Biochemist: The target is methionine–tRNA ligase from the Microgenomates group, possibly just one domain, and the binder is an antibody Fv, numbered sequentially along each chain.

Target: MKKDPITFDQFTALDIRVGYIVDCQRVEGSEKLLLSTVDLGADYGTVTILSGIGPWFGPADLKGKKTAFLANLAPRPMMGHISQGMMLLVDAEDDTGKPLIMDLPSDSIPGQILR

Starting design: VH: QVQLQESGAELVRPGASVKLSCKASGYTFTSGGMNWVKQRPGQGLEWIGNIFPVIDFANYNQKFKDKATLTVDKSSNTAYIQLSSPTSEDSAVYYCTRLYNKLIYWGQGTTLTVSA VL: DIQLTQSPALMSASPGEKVTMTCSASSSLEVVYWYQQKPRSSPKPWIYLTSNLASGVPARFSGSGSGTSYSLTISSMEAEDAATYYCQQIDDSPLTFGGGTKLELK

Predicted complex (target, then binder):
Amino acid sequence: MKKDPITFDQFTALDIRVGYIVDCQRVEGSEKLLLSTVDLGADYGTVTILSGIGPWFGPADLKGKKTAFLANLAPRPMMGHISQGMMLLVDAEDDTGKPLIMDLPSDSIPGQILR
Amino acid sequence: QVQLQESGAELVRPGASVKLSCKASGYTFTSGGMNWVKQRPGQGLEWIGNIFPVIDFANYNQKFKDKATLTVDKSSNTAYIQLSSPTSEDSAVYYCTRLYNKLIYWGQGTTLTVSA
Amino acid sequence: DIQLTQSPALMSASPGEKVTMTCSASSSLEVVYWYQQKPRSSPKPWIYLTSNLASGVPARFSGSGSGTSYSLTISSMEAEDAATYYCQQIDDSPLTFGGGTKLELK
């Protein structure tokens, strides 16, 4: 289903940027959550981001990747950790539910804005 | 060894704001959140909220959002809870708690008595 | 909000009896924590991550469960086990506790 239209101002309120996953670990006691340490560039620095992709991915699949993040999502505590953003993922088209991690151009730099 | 040392018992009059403290040691203070828990005499445990010192972000149980204010002092590794306009319903033991290395550690508790 | 319901609220057991108490969640959890509290004392970590015993907890204690149903079991009741036991979820805010099970020595 198509979502309702938004204004350009609503879109520009989102801080979507390149992030580099410096480290990743499973959240102890969780089958769902991976905890990533993400370099979001000089102004945000390094933050922690929780992603519910643990059933399909392990830490080695994420460490070292550059992908897109929503950086200005309100912080959310989960399982004793705090998430300071959200990884943008491609939803599965099939019934497996496995999301896809976006690849970014190799010359992209942590903190560059997606627009 | 993780230790959470809370401030001493308090006796206050209704309406007189009070601030309780919890000094942490034995771990990196900014590595996670500090929780506050209320227990009235003979009653169960209520989570008030938590605060994450790394970004100074507090998250509250809706029941307590107009009662409690959580703050931290990173230089002294101390968390605070301030209770506004105390009433007899605020008479309780207040615990600070911390998840560290899979375990949840508890302070010894601070008894607050709001005089009738 | 995730509600935790502990059952029974009050129970008694004689020395040597098997004790089982439950913690039911209003939505699926990944783990629960259990605490033992005796009068005039702060709650003590008892079982963490559903099934692991905290340091100093006797081997007669065990924890199990998944989804919405969790339990704490004492294989053989001892006098020092008389206490109130609380479960807690940390999956989502507000973090919530069960109402407690008070275990008395018969």
């Amino acid at each position: 289903m198509k979502k309702d239209p938004i204004t350009f101002d609503q879109f520009t309120a989102l801080d979507i940027r390149v992030g580099y996953i410096v480290d990743c670990q499973r959240v102890e006691g969780s089958e769902k959550l991976l905890l990533s340490t993400v370099d979001l560039g000089a102004d945000y620095g390094t933050v922690t981001i929780l992603s519910g992709i643990g059933p399909w991915f392990g830490p080695a699949d994420l460490k070292g990747k550059k992908t897109a993040f929503l950086a200005n999502l309100a912080p959310r505590p989960m399982m004793g950790h705090i998430s300071q953003g959200m990884m943008l993922l491609v939803d599965a088209e099939d019934d497996t539910g496995k999301p896809l991690i976006m690849d970014l151009p190799s010359d992209s730099i942590p903190g560059q804005i997606l627009r | 060894q993780v230790q959470l040392q809370e401030s001493g018992a308090e006796l206050v009059r209704p309406g007189a704001s009070v601030k309780l403290s919890c000094k942490a040691s034995g771990y990196t203070f900014t590595s996670g959140g500090m929780n506050w828990v209320k227990q009235r005499p003979g009653q169960g445990l209520e989570w008030i909220g938590n605060i994450f010192p790394v970004i100074d972000f507090a998250n509250y149980n809706q029941k307590f959002k107009d009662k409690a204010t959580l703050t931290v002092d990173k230089s002294s590794n101390t968390a605070y809870i301030q209770l506004s306009s105390p009433t007899s319903e605020d008479s309780a033991v207040y615990y600070c708690t911390r998840l560290y290395n899979k375990l949840i550690y508890w302070g010894q508790g601070t008894t607050l008595t709001v005089s009738a | 909000d995730i509600q935790l319901t502990q059952s029974p609220a009050l129970m008694s057991a004689s020395p040597g009896e098997k004790v089982t108490m439950t913690c039911s969640a209003s939505s699926s959890l990944e783990v629960v924590y259990w605490y033992q509290q005796k009068p005039r004392s702060s709650p003590k970590p008892w079982i963490y991550l559903t099934s692991n015993l905290a340091s100093g907890v006797p081997a007669r204690f065990s924890g199990s469960g998944s989804g919405t149903s969790y339990s704490l079991t004492i294989s053989s009741m001892e006098a020092e086990d008389a206490a109130t036991y609380y479960c807690q979820q940390i999956d989502d805010s507000p973090l919530t506790f069960g109402g407690g099970t008070k275990l008395e020595l018969k």

How does it sit?

Structural biologist: All structures and effects here come from computation, not experiment. In heavy-chain CDR-H2, F52, I55, F57 and N59 cover a largely nonpolar target patch around P75, P77 and I82. Heavy-chain K102 forms a salt bridge with target E28. Light-chain E30 hydrogen-bonds to the target's S30–K32 loop, while light-chain V31 and L49 rest against target G29. Light-chain I90 meets target M79 through packing and a backbone hydrogen bond.

Biochemist: Does heavy-chain F52W make this binder stickier?

Structural biologist: Yes, it is predicted to be stickier, and it becomes the template. Tryptophan lies against the same target residues as phenylalanine: P77, G80, H81 and I82. Its broader ring probably covers them more fully. Light-chain V31 also picks up target M79, while heavy-chain F57 loses target I82.

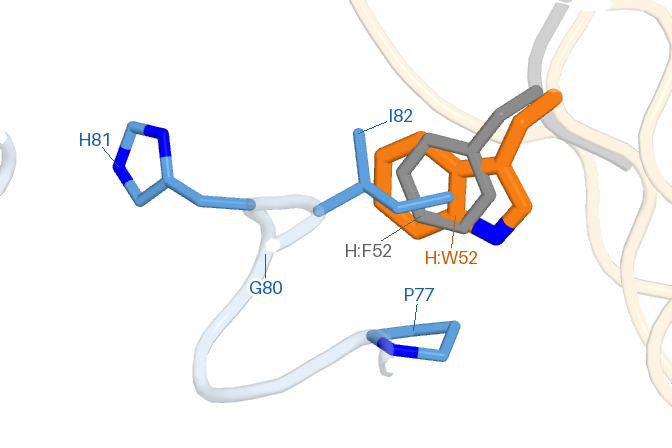
Heavy-chain F52W beside target P77, G80, H81 and I82, with the old side chain gray, the new one orange and the target blue. The close-ups each come from a single predicted structure, whose polar contacts are dashed; the text goes by what most predictions agree on, which may be fewer bonds.

Biochemist: Does binding rise after light-chain E30G, in CDR-L1?

Structural biologist: No, predicted binding falls. Glutamate hydrogen-bonds to target S30 and the backbone of E31 and K32, whereas glycine only grazes G29. Some packing appears elsewhere, but apparently too little to replace that polar anchor.

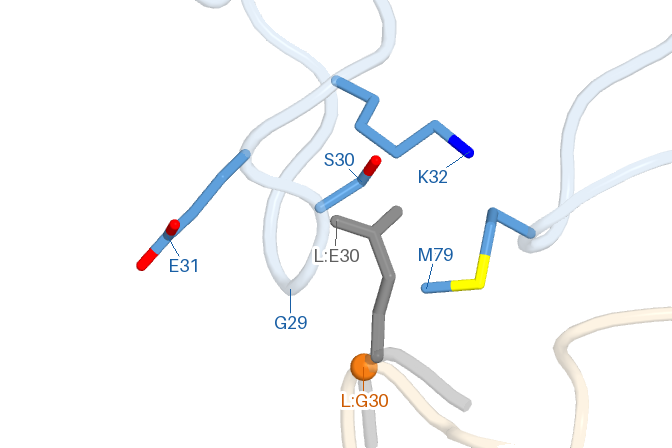
Light-chain E30G with target G29, S30, E31, K32 and M79.

Biochemist: Could light-chain E30F/S93Q boost affinity?

Structural biologist: No, predicted affinity drops sharply. Phenylalanine lies against target S30, K32, L33 and M79, but its ring cannot make glutamate's hydrogen bonds. In CDR-L3, glutamine presses on target P77, which serine only brushes. Losing the hydrogen bonds is a plausible cause, though either change could contribute.

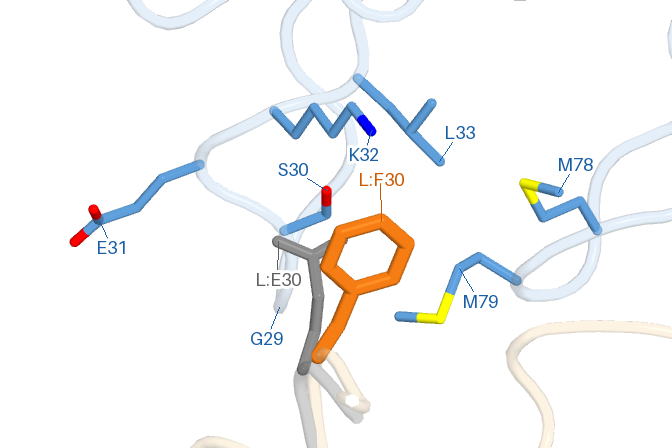
Light-chain E30F with target G29 to L33, M78 and M79.

Biochemist: Does heavy-chain F57L improve binding, or is it a liability?

Structural biologist: It's a major liability in the predictions. Phenylalanine spans target P75 and P77, but leucine reaches only P75. Proline rings stack well against aromatic faces, so being hydrophobic is probably not enough here.

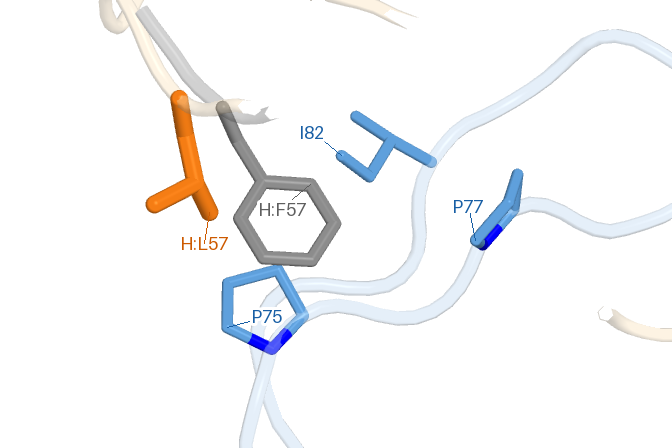
Heavy-chain F57L with target P75, P77 and I82.

Biochemist: Is the binder stickier with heavy-chain F57N and light-chain L49K together?

Structural biologist: No, it is predicted to be far less sticky. The pair swaps the ring over the target prolines for a small polar group and puts a charge in CDR-L2, where leucine skims target E28 and G29. The modelled arrangement is too uncertain to describe new contacts or apportion blame.

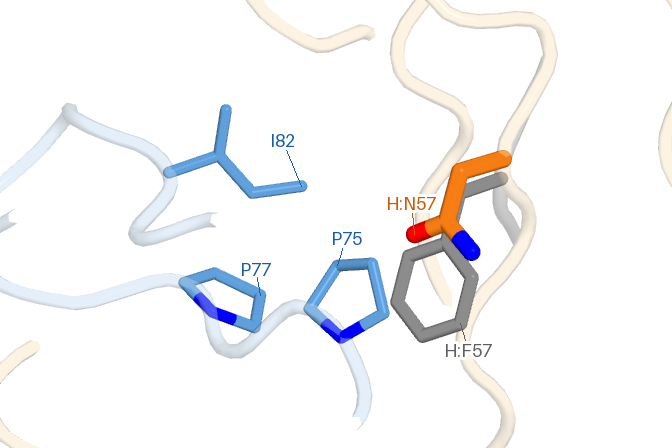
Heavy-chain F57N with target P75, P77 and I82.

Biochemist: Does binding rise after heavy-chain F57R?

Structural biologist: No, computed binding falls steeply. Arginine keeps target P75 but loses P77, and heavy-chain I55 comes away from target I82 and Q84. A flexible, charged side chain seems a poor match for this nonpolar surface.

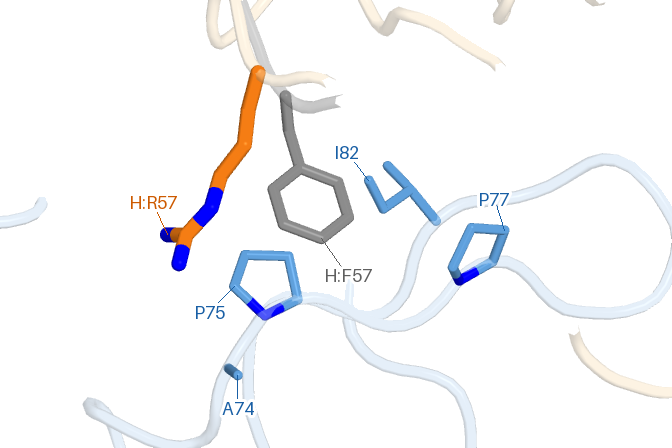
Heavy-chain F57R with target A74, P75, P77 and I82.

Biochemist: Could heavy-chain F57M boost affinity?

Structural biologist: No, it is expected to reduce affinity, though less than leucine or arginine. Methionine retains both target prolines, which may explain the milder loss, while heavy-chain I55 loses target Q84. A flexible chain presumably fits the prolines less well than a flat ring.

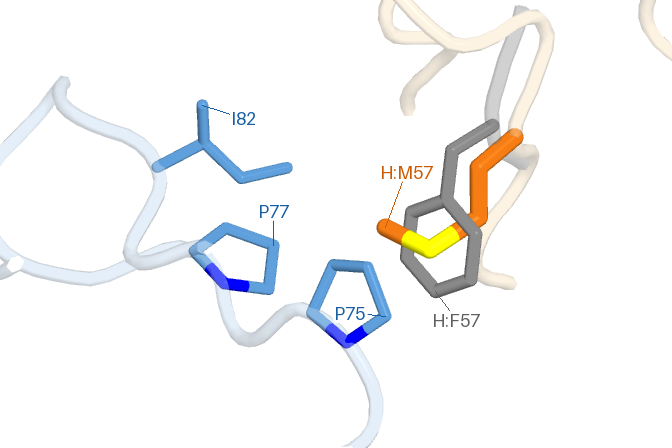
Heavy-chain F57M with target P75, P77 and I82.

Biochemist: Does heavy-chain F57W with light-chain D91E improve binding, or is the pair a liability?

Structural biologist: It improves predicted binding, and both changes enter the template. Tryptophan holds target P75 and P77 and extends to I82. In CDR-L3, the longer glutamate settles against target M79, which aspartate only grazes. Light-chain L49 gains target G29, and heavy-chain I55 loses target Q84. The larger ring fits the earlier pattern, but neither change is isolated, so the credit stays with the pair.

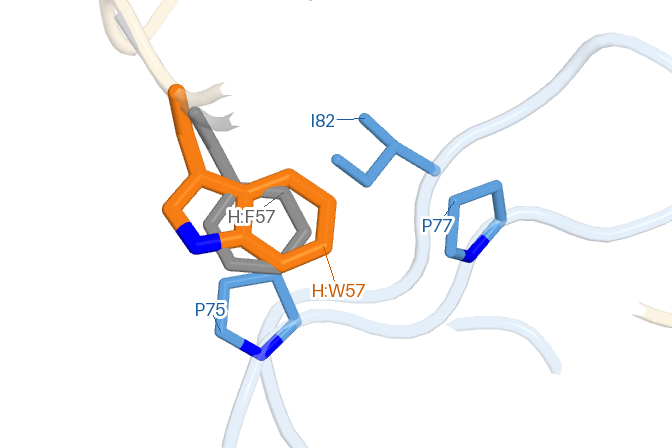
Heavy-chain F57W with target P75, P77 and I82.

Biochemist: Does heavy-chain N101K, in CDR-H3, make it stickier?

Structural biologist: No, it is modelled as about equally sticky, so the template keeps asparagine. Neither residue makes lasting contact with the target, and the added charge seems to find no partner.

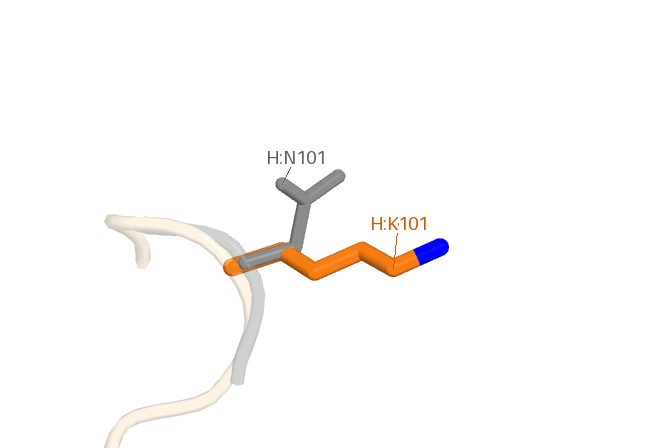
Heavy-chain N101K, with no target residue close enough to draw.

Biochemist: Does binding rise after light-chain S93A?

Structural biologist: No, predicted binding stays flat, and serine remains. It only brushes target P77, and alanine makes no consistent contact, so the hydroxyl probably contributes little.

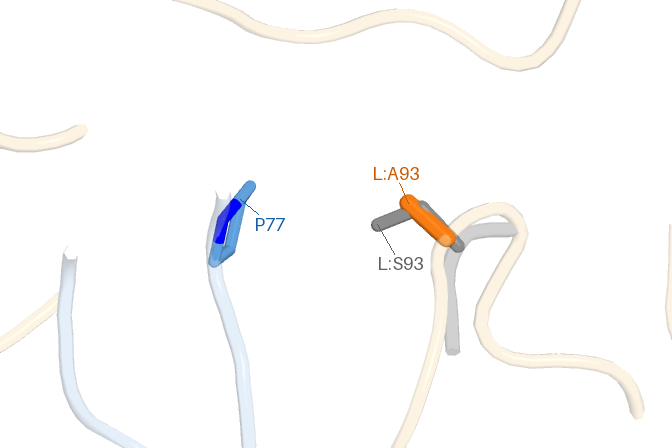
Light-chain S93A with target P77.

Biochemist: Could light-chain D92G, next door, boost affinity?

Structural biologist: No, computed affinity stays level, and the template is unchanged. Aspartate sits at the edge of target R76, and glycine loses that faint touch. The opposite charges form no salt bridge in the model, which may be why removing the acid costs so little.

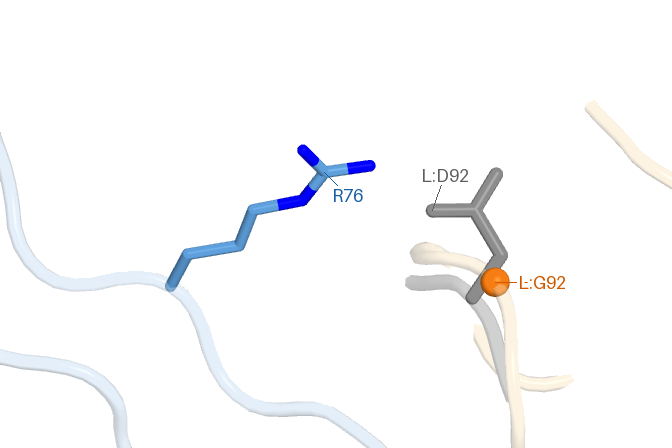
Light-chain D92G with target R76.

Biochemist: Does heavy-chain L99T, in CDR-H3, improve binding, or is it a liability?

Structural biologist: Neither; it's predicted to be neutral, so leucine stays. Leucine skims target M79 and G80, while the smaller, more polar threonine sits against G80. That looks like one modest contact traded for another.

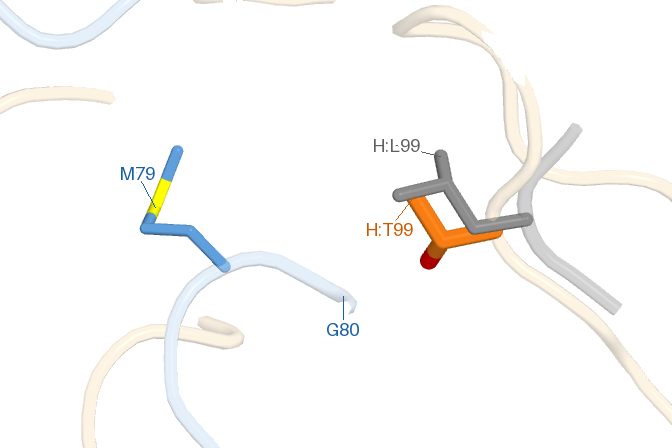
Heavy-chain L99T with target M79 and G80.

Biochemist: Does light-chain P94Q, in CDR-L3, make the binder stickier?

Structural biologist: Yes, stickier by prediction, and it joins the template. Neither proline nor glutamine is in stable contact with the target, so the contacts don't explain the gain. Replacing proline might let the loop settle differently, but that is conjecture.

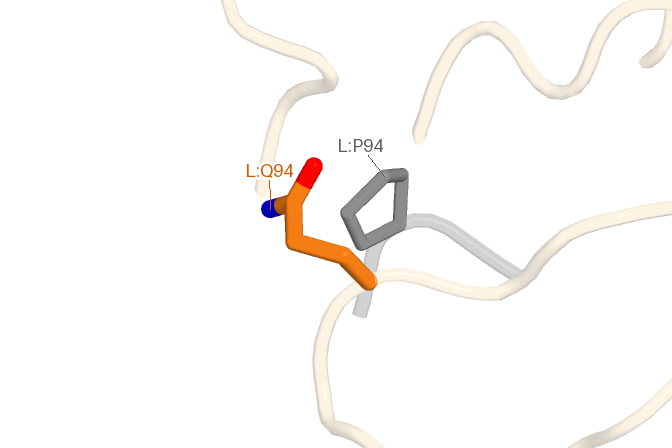
Light-chain P94Q, with no target residue close enough to draw.

Biochemist: Does binding rise after heavy-chain K102N, in CDR-H3?

Structural biologist: No, modelled binding stays flat, and lysine is retained. In this template it rests against target E28 without the starting salt bridge. Asparagine keeps that contact and adds a hydrogen bond, while light-chain V31 and L49 gain target G29 and E28, respectively. A positive charge appears dispensable here.

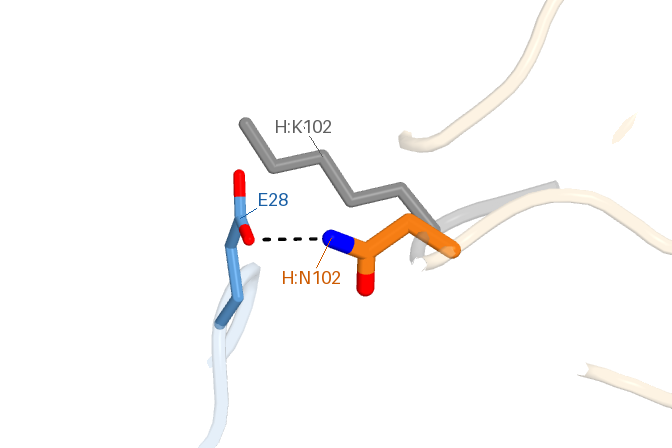
Heavy-chain K102N with target E28.

Biochemist: Could light-chain I90G, in CDR-L3, boost affinity?

Structural biologist: No, it is expected to reduce it. The backbone hydrogen bond to target M79 survives, but isoleucine's packing against that methionine disappears. Light-chain E30 also loses its bond to the target K32 backbone. Despite new contacts with target E28 and G29 elsewhere, the nonpolar side chain seems to matter.

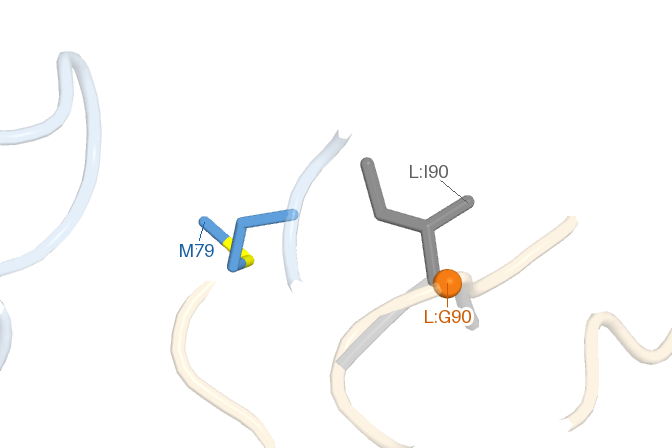
Light-chain I90G with target M79.

Biochemist: Does light-chain E91Y improve binding, or is it a liability?

Structural biologist: Neither; it's computed to be neutral, and glutamate stays. In this template glutamate only skirts target P77, M78 and M79. Tyrosine lies against both methionines, and light-chain V31 gains target G29. An aromatic ring suits methionine, but the extra contact brings no clear benefit.

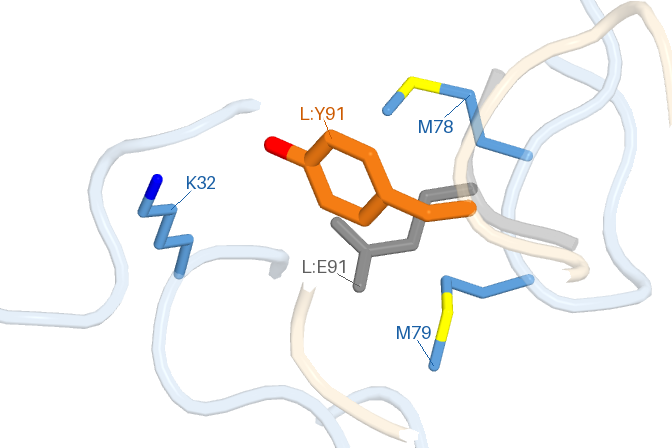
Light-chain E91Y with target K32, M78 and M79.

Biochemist: Does heavy-chain W52G make it stickier?

Structural biologist: No, it is predicted to be much less sticky. Tryptophan covers target P77, G80, H81 and I82, whereas glycine scarcely reaches I82. Heavy-chain W57 shifts off target P77 and I82 toward A74. Heavy-chain N50 meets target P77, and heavy-chain N59 hydrogen-bonds to the target P75 backbone, without making up the loss. The ring at 52 probably both fills this site and positions its neighbor.

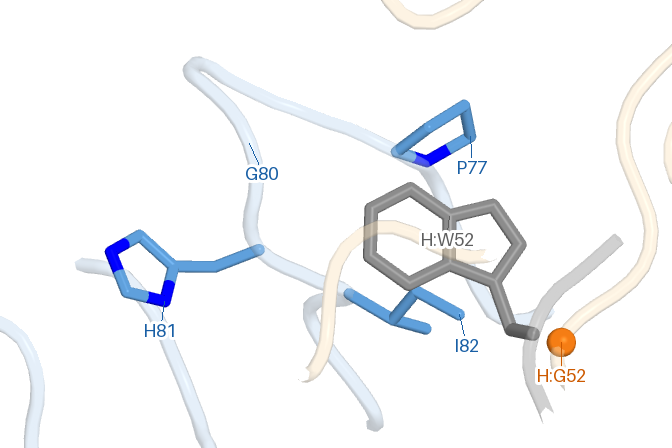
Heavy-chain W52G with target P77, G80, H81 and I82.

Biochemist: Which design comes out best across the rounds?

Structural biologist: The template with heavy-chain F52W/F57W and light-chain D91E/P94Q. It is predicted to bind far better than the starting design, with a confidently modelled interface.

Final design: VH: QVQLQESGAELVRPGASVKLSCKASGYTFTSGGMNWVKQRPGQGLEWIGNIWPVIDWANYNQKFKDKATLTVDKSSNTAYIQLSSPTSEDSAVYYCTRLYNKLIYWGQGTTLTVSA VL: DIQLTQSPALMSASPGEKVTMTCSASSSLEVVYWYQQKPRSSPKPWIYLTSNLASGVPARFSGSGSGTSYSLTISSMEAEDAATYYCQQIEDSQLTFGGGTKLELK

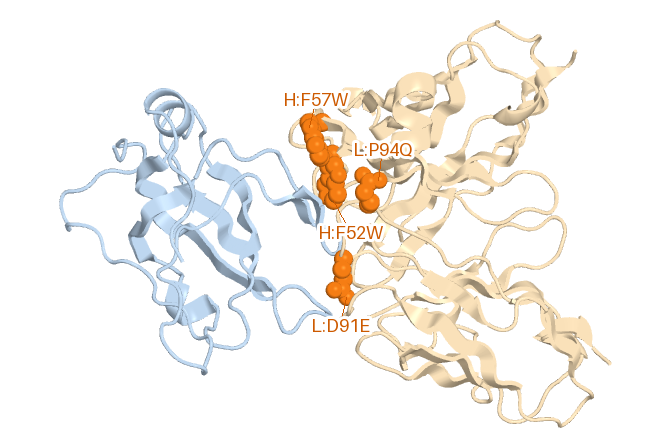
The whole final complex, with the target pale blue, the binder pale orange and side chains that differ from the start as orange spheres.

Biochemist: So what does this target want from a binder?

Structural biologist: The predictions favor broad aromatic side chains at heavy-chain 52 and 57, covering target P75, P77 and G80 to I82, flanked by heavy-chain I55 and N59. Tryptophan does best at 52 and also appears at 57, where its gain is shared with light-chain D91E. On the light chain, they favor glutamate at 30 to hydrogen-bond with the target's S30–K32 loop, and a nonpolar side chain like isoleucine at 90 against target M79. Glutamine at light-chain 94 helps for reasons the contacts don't reveal.

Heavy-chain 99, 101 and 102 and light-chain 91, 92 and 93 tolerate the single changes tried, so they look less demanding. The predictions argue against stripping heavy-chain 52 or light-chain 30 or 90 down to glycine, putting an aliphatic or charged side chain at heavy-chain 57, and probably trading the hydrogen bonds of light-chain E30 for bulk.